User: What chemical problem does this site pose for a minibinder? The target is a DUF434 domain-containing protein from Youngiibacter.

Target sequence: METKPKRGFDRADRDDFTGSALLRLKAAREELKWLLDRGYSMDTAATFIGNHHSLTARQRNALKRSVSSTGDLQNRLKKLITPAEISGRKVLVDGFNIIITLETALSGSLLILCGDGVIRDLAGLRGTYHLIPQTDLAIMLILQSLESTGASSARIYLDSPVSNSGRLRQRILEISSSFQLPVEVILADDTDKMMEGNENIITGDSILLDSCISWINLTRDIIMGIEVDPFIADLSE

Starting binder: DDEIEEKVFELYRKAMEWAKKRGYPEAFTSIVVSFFNAFIDYDDDDDDDEYPERLVKNFKILFKVLLRR

Backbone model:
């Protein structure tokens, strides 16, 4: 099976995440946050609101990824640290998560700016993954960014059950040989378990962000710092 | 279009000559080649008319990263 050299592309996104559709999504976001703040479950509230606004499955996914209760958001954001604060420190990277988001950005595909300020993709390829030319560039951008922060080392976790995780590990190590930053890549059965409760993590996964000691919003910095003209639907407010 | 193709060929030639002069690891050379091949092998099956322009942007980003090394 030959894969196309792009990530996360969907022809309908320009219709479903711009203009009046985006305004409807922003209204849905406000309603969902109001319900979450009053203790309603995400599954129940998002289903009700999605049905009310006749949202597509992809629009519902974007909504659920973008919204947190006010309390959860505040707890997550107070753990956010700047790149300067990781100088001389070891960082832990949720490999597939940030690589796929960067591949999506480089592919010009839809990204969502979420309430916590994190940029997330809707690519949904974590279980079936294939390397594309943008993969190598994403790796280079990550390593260059980490090196520029002065981090002392990076450990990159990859979920071992994901297809091609071994190939991706080998490619990261090959590219990293041209950088000064010490890099290790760990294939783990459950990267969430390996990363929970740790400091200096880099991920867009909200569960990890809620369980961590501290995190850096590195992916957003990378995307905003390159001339890619990303397709971003703003659901942060 | 012919203007975009000409830009890609120019960027490819510059990147390959620069890599050859600097003695960069083969991994970097292979990245440059993979982007060039993605451009020449592009298949418009999924109606993405802007794909060639995005590859040019990706290639420019790659070249900037290489120059900083």
């Amino acid at each position: 099976m030959e894969t196309k050299p792009k990530r996360g592309f969907d022809r309908a996104d320009r219709d479903d995440f711009t203009g009046s559709a985006l305004l409807r999504l922003k209204a849905a976001r406000e309603e969902l946050k109001w319900l979450l703040d009053r203790g309603y479950s995400m599954d129940t509230a998002a289903t009700f609101i999605g049905n009310h606004h006749s949202l597509t499955a992809r629009q519902r996914n974007a909504l659920k990824r973008s919204v947190s209760s006010t309390g959860d958001l505040q707890n997550r954001l107070k753990k956010l640290i700047t790149p300067a604060e990781i100088s001389g420190r070891k960082v832990l990277v949720d490999g597939f998560n940030i690589i796929i988001t960067l591949e999506t950005a480089l592919s010009g595909s839809l990204l969502i700016l979420c309430g916590d300020g994190v940029i997330r993709d809707l690519a949904g390829l974590r279980g079936t993954y294939h390397l594309i030319p943008q993969t190598d560039l994403a790796i280079m951008l990550i390593l260059q960014s980490l090196e520029s922060t002065g981090a002392s080392s990076a450990r990159i976790y990859l979920d071992s059950p994901v297809s091609n995780s071994g190939r991706l590990r080998q490619r990261i190590l090959e590219i990293s040989s041209s950088f000064q930053l010490p890099v290790e890549v760990i294939l783990a059965d459950d990267t969430d378990k390996m990363m929970e409760g740790n400091e200096n993590i880099i991920t867009g996964d909200s569960i990890l962000l809620d369980s961590c000691i501290s995190w850096i919003n590195l992916t957003r910095d990378i995307i905003m710092g390159i001339e890619v003209d990303p397709f971003i639907a703003d659901l942060s407010e | 279009d012919d203007e975009i193709e000409e830009k890609v060929f120019e960027l490819y030639r510059k990147a390959m000559e620069w890599a050859k002069k600097r003695g960069y690891p083969e991994a970097f050379t292979s990245i440059v080649v993979s982007f060039f091949n993605a451009f020449i092998d592009y298949d418009d099956d999924d109606d993405d008319d802007e794909y060639p322009e995005r590859l040019v942007k990706n290639f420019k980003i790659l070249f900037k990263v290489l120059l900083r090394r």

Advisor: The site mixes nonpolar helical surface with polar side chains and charged loops, so a binder must cover greasy patches without stranding polar groups. The starting design approaches with its second and third helices and the acidic loop between them. All structures and binding changes here are computed, and none is confirmed by measurement.

User: What does I61E, in the binder's third helix, do?

Advisor: It is predicted to destabilize the complex severely. I61 lies against target L137, L141, I226 and V228, while the glutamate variant has no reliable placement. Burying a carboxylate among these nonpolar side chains probably costs hydration with nothing in return. The start remains the working design.

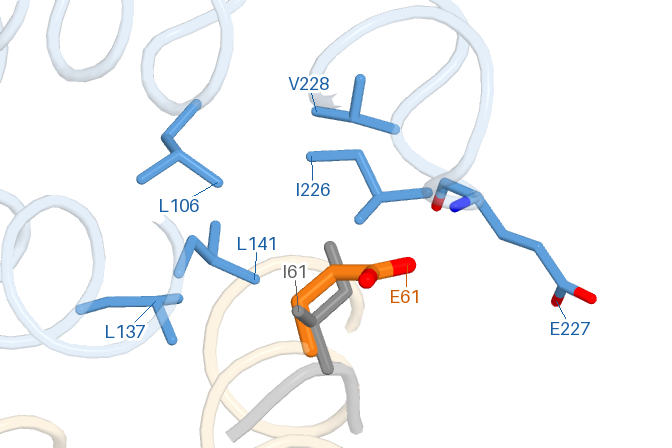
I61E overlaid on the earlier pose near target L137, L141, I226 and V228, with the old side chain gray, the new one orange and target residues blue. Dashes in these pictures mark polar contacts in a single prediction; the discussion ignores those that don't recur across predictions.

User: What about D47L in the acidic loop, with R69L at the binder's C-terminus?

Advisor: Predicted binding is far weaker, and both are dropped. D47 forms a salt bridge with target R11. R69 forms one with target E147, hydrogen-bonds to the S178 backbone and rests on F179. Leucine can supply none of those polar bonds, which may explain why no dependable pose emerges, though either mutation could be responsible.

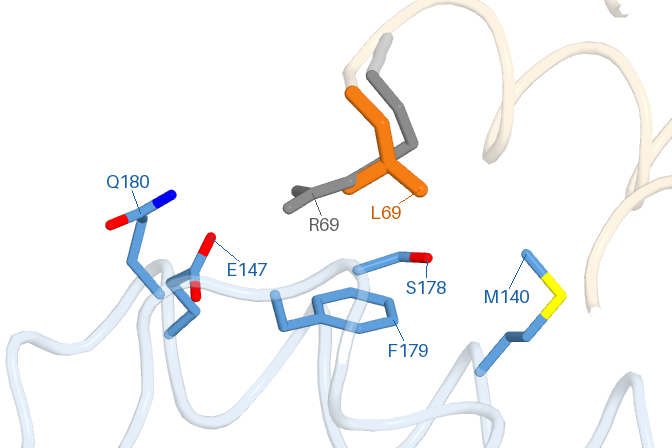
R69L with target E147, S178 and F179.

User: And T29V, in the second helix?

Advisor: It underperforms badly in silico and is discarded. T29 has no lasting contact with the target, yet the variant cannot be placed with confidence. Exchanging a hydroxyl for a methyl might disturb the binder itself, but the contacts offer no explanation.

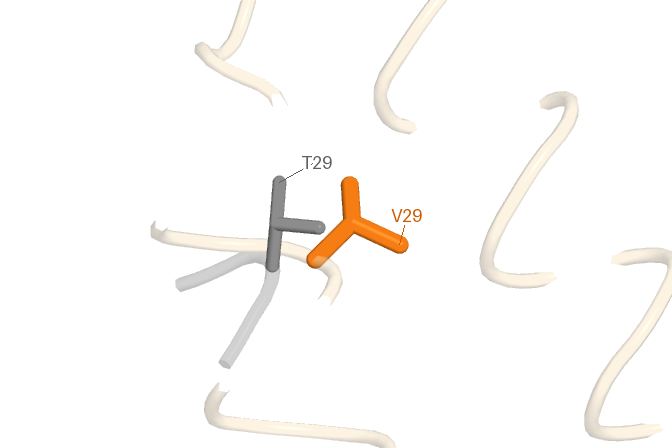
T29V overlaid on the earlier pose, with no target residue close enough to draw.

User: How does S34Y in the second helix fare with L66N in the third?

Advisor: The pair is predicted to be highly damaging, so neither stays. S34 only grazes target P133 and D136, L66 only grazes M140, and the variant's pose is uncertain. Tyrosine adds bulk, while asparagine is polar and less suited to helices than leucine. Their effects cannot be separated here.

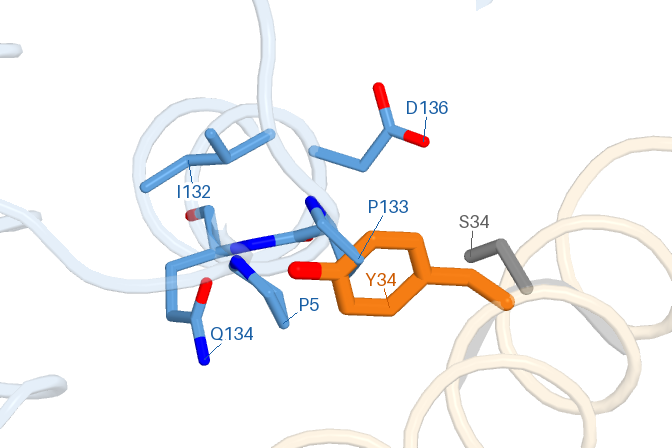
S34Y overlaid on the earlier pose near target I132, P133 and D136.

User: What happens with L62M and R68K, both in the third helix?

Advisor: Together they are predicted to stabilize the complex, and this variant becomes the working design. L62 contacts target L137 and M140, whereas M62 leans on M140. Lysine at 68, like arginine, just brushes target Q144. Binder A38 leaves target P5, and R69 loses its bond to the S178 backbone. Flexible methionine may fit the nonpolar surface more comfortably, but the contacts show no clear gain, and neither mutation can take the credit alone.

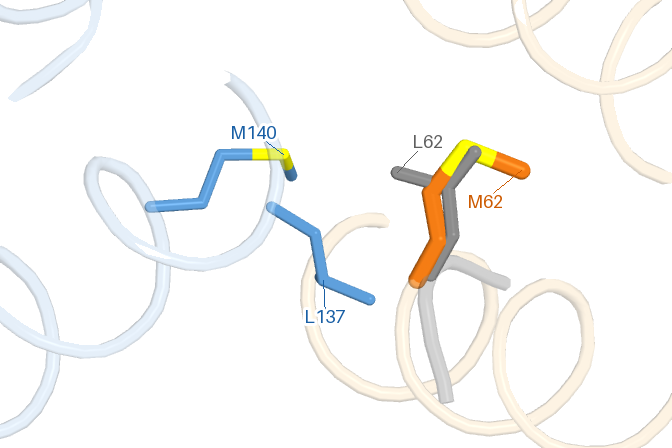
L62M with target L137 and M140.

User: What if S34Y is combined with Y42F, in the binder's loop?

Advisor: This variant underperforms the working design in silico and is set aside. Y34 reaches target I132 and P133, where serine only skims P133. Neither ring at 42 engages the target consistently. Binder N58 gains contact with target L137 but loses its hydrogen bond to Q134, and the salt bridge from binder K64 to target E227 disappears. The added surface may come at the expense of polar pairing.

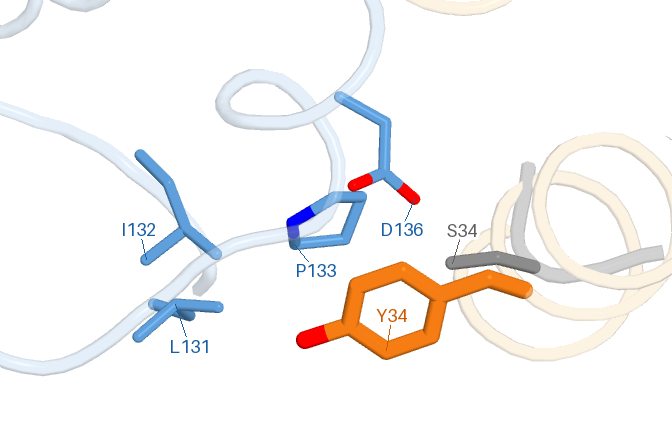
S34Y with target L131, I132, P133 and D136.

User: And S34Y with R54M, in the third helix?

Advisor: Predicted binding is weaker, so the working design stands. Y34 now lies against target D136. R54 contacts target S107 and G108 and hydrogen-bonds to the S107 backbone; methionine gives up that bond and rests on L106 and S107. Binder D46 also loses its salt bridge to target K6. With tyrosine present, methionine's own effect is unclear.

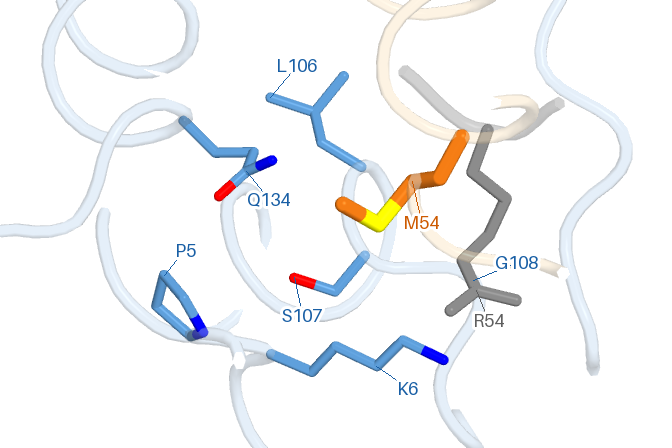
R54M with target L106, S107 and G108.

User: How do Y42F and R69L do together?

Advisor: They are predicted to destabilize the complex greatly and are not kept. Y42 has no persistent target partner, but R69 pairs with target E147 and lies on F179. The variant yields no trustworthy pose. Both variants containing R69L behave this way, which suggests the terminal charge matters, although neither isolates it.

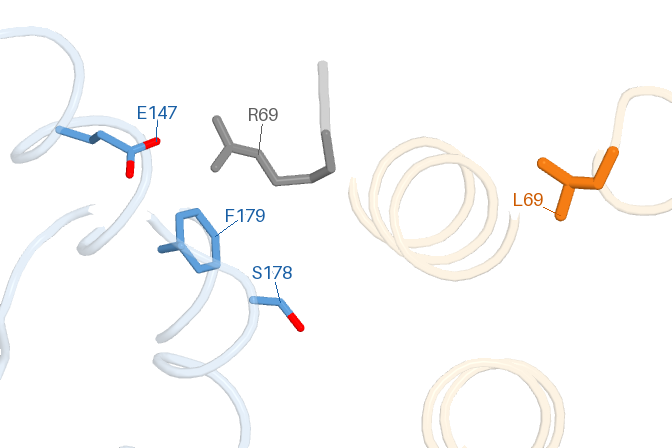
R69L overlaid on the earlier pose near target E147, S178 and F179.

User: What does S34Y do alone?

Advisor: It is predicted to be damaging and is left out. Tyrosine turns serine's glancing contact with target P133 into a fuller one, and binder A38 also meets P133. However, binder N58 loses its hydrogen bond to target Q134, and D48 leaves target F9. The ring plausibly nudges the binder out of its preferred seating, and could account for the declines seen alongside Y42F and R54M.

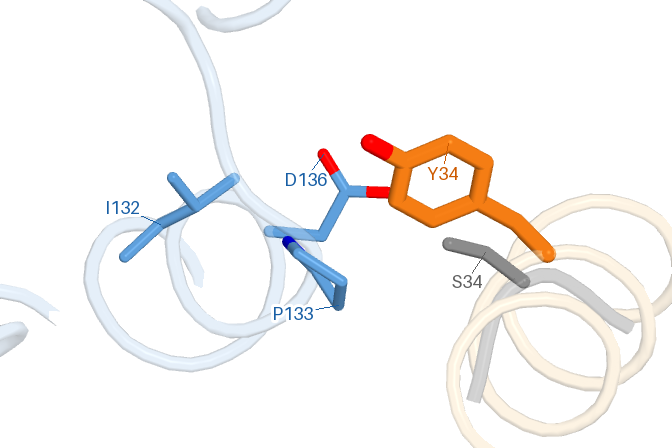
S34Y with target I132, P133 and D136.

User: What about F35W in the second helix, with K68L?

Advisor: The pair is predicted to be tolerated, with about the same outcome as the working design, and is not adopted. F35 lies against target P133 and L137, but the larger tryptophan keeps no consistent target contact. Leucine at 68 settles against Q144, which lysine hardly reaches. A loss and a gain may cancel, or both may matter little.

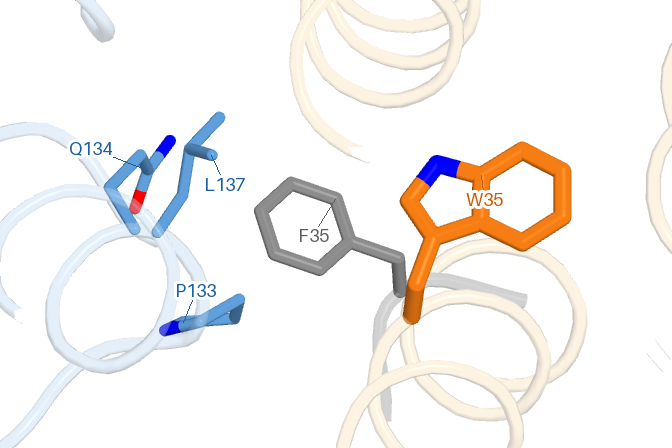
F35W with target P133, Q134 and L137.

User: And F28M in the second helix, with N58W in the third?

Advisor: Predicted binding is much weaker, and neither carries forward. F28 covers target M140, S178 and F179, while N58 hydrogen-bonds to the L106 backbone and to Q134. No credible pose remains for the variant. Methionine lacks the flat ring, and tryptophan is probably too large to reproduce asparagine's bonds. Either could be the cause.

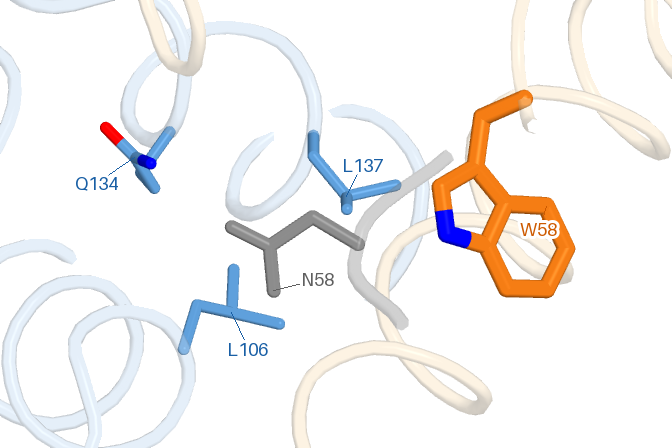
N58W overlaid on the earlier pose near target L106, Q134 and L137.

User: What does R54I do?

Advisor: It outperforms in silico and joins L62M and R68K in the working design. Isoleucine keeps contact with target S107 while giving up arginine's backbone hydrogen bond and its reach to G108. Nearby, binder Y51 gains a hydrogen bond to target Q134, A38 meets P133 in place of F35, and D48 lies against K6 as D46 loses its salt bridge there. A compact, uncharged side chain may let this region settle better. The earlier methionine came with S34Y, so it does not show whether other nonpolar residues would serve.

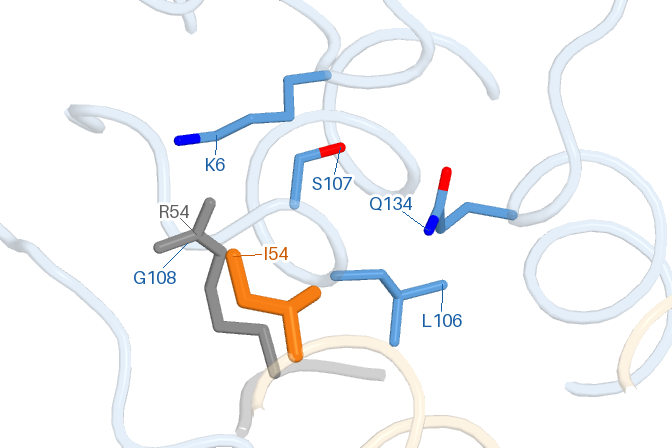
R54I with target L106, S107, G108 and Q134.

User: How about A15I, in the first helix?

Advisor: It is predicted to be very damaging, and alanine stays. Neither residue has a sustained target contact. Elsewhere, binder Y51 loses its bond to target Q134, while binder P25, F35 and Y42 pick up contacts. A bulkier, branched side chain may shift the binder's own helices, though the contacts cannot establish that.

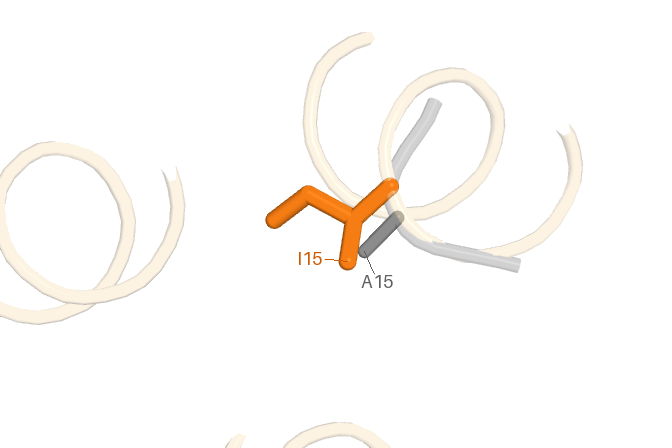
A15I, with no target residue close enough to draw.

User: What does S34Y do now that I54 is present?

Advisor: It underperforms heavily in silico and is not retained. Serine lightly touches target D136, whereas tyrosine sits against P133. Binder F35 regains P133 and D48 reaches target K4, but the bond between binder Y51 and target Q134 is lost. Again, the ring seems to disturb its neighborhood more than it contributes.

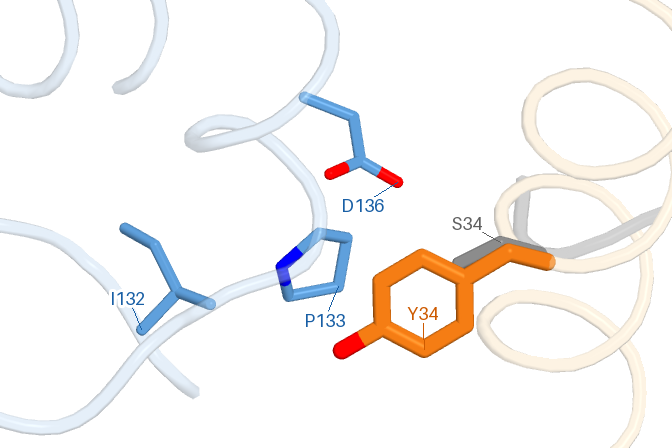
S34Y with target I132, P133 and D136.

User: And S34Y with Y42F on this working design?

Advisor: The combination is predicted to destabilize the complex sharply, so both are dropped. Y34 again trades a faint contact with target D136 for P133, and F42 just reaches target P5, where Y42 has no regular partner. Binder E50 gains a salt bridge to target R14, but M62 leaves target M140 and R69 loses a hydrogen bond to Q144. Since S34Y alone fares similarly, Y42F need not be at fault.

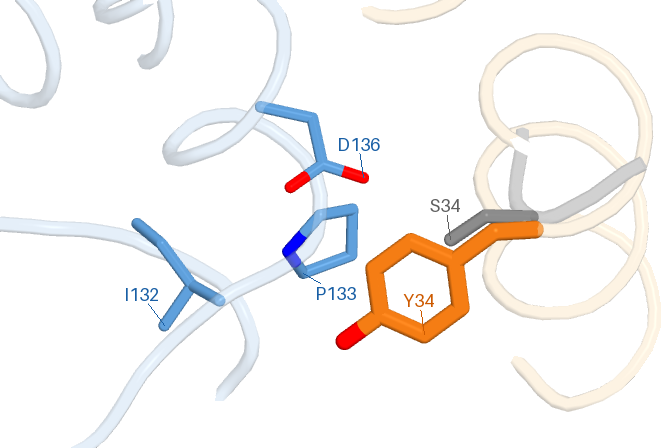
S34Y beside target I132, P133 and D136.

User: What about A27S and F35H, both in the second helix?

Advisor: Predicted binding is far weaker, leaving the working design unchanged. S27 keeps alanine's contact with target I175 and adds a hydrogen bond to S178. H35 touches P133 instead of phenylalanine's partner, L137. The binder also loses the links from Y51 to Q134, M62 to M140 and R69 to Q144. Added polarity beside nonpolar target residues may be costly, but neither mutation is isolated.

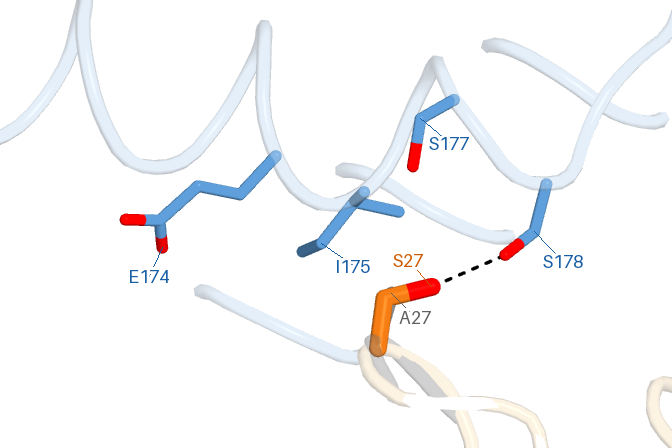
A27S with target E174, I175, S177 and S178.

User: Which design is best overall?

Advisor: The one carrying R54I, L62M and R68K. It far outperforms the start in silico, and its interface is predicted with confidence.

Final binder: DDEIEEKVFELYRKAMEWAKKRGYPEAFTSIVVSFFNAFIDYDDDDDDDEYPEILVKNFKIMFKVLLKR

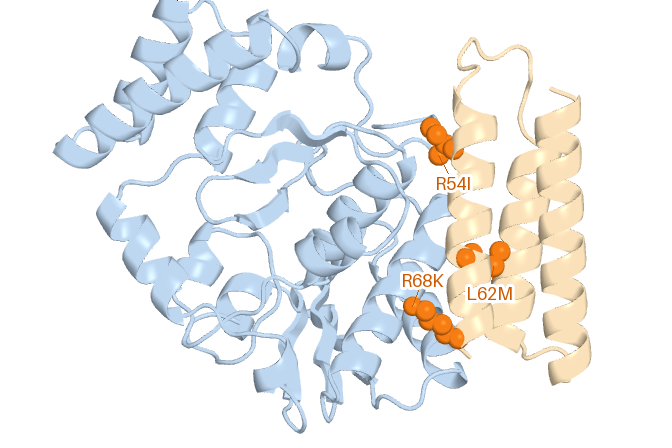
The final complex, with the target pale blue, the binder pale orange and side chains that differ from the start as orange spheres.

User: What does this target want from a binder?

Advisor: The predictions favor a nonpolar center. Binder I61 fills the patch formed by target L137, L141, I226 and V228, while binder F28, I31, M62 and V65 gather around target M140. Binder F35 covers target L137, and A27 meets I175. Isoleucine is favored over arginine at binder position 54, beside target S107.

Around that center, the favored design has matched polar partners. Binder Y51 and N58 hydrogen-bond to target Q134 and nearby backbone, and S30 to target R171. Binder D48, K64 and R69 pair with target K6, E227 and E147, respectively. Several of these roles rest only on modelled contacts or paired mutations.

The predictions argue against a carboxylate at binder position 61, tyrosine at 34, and A15I or T29V despite their lack of target contact. Less directly, they discourage removing the charge at 69, adding bulk at 58, or making 27 and 35 polar together.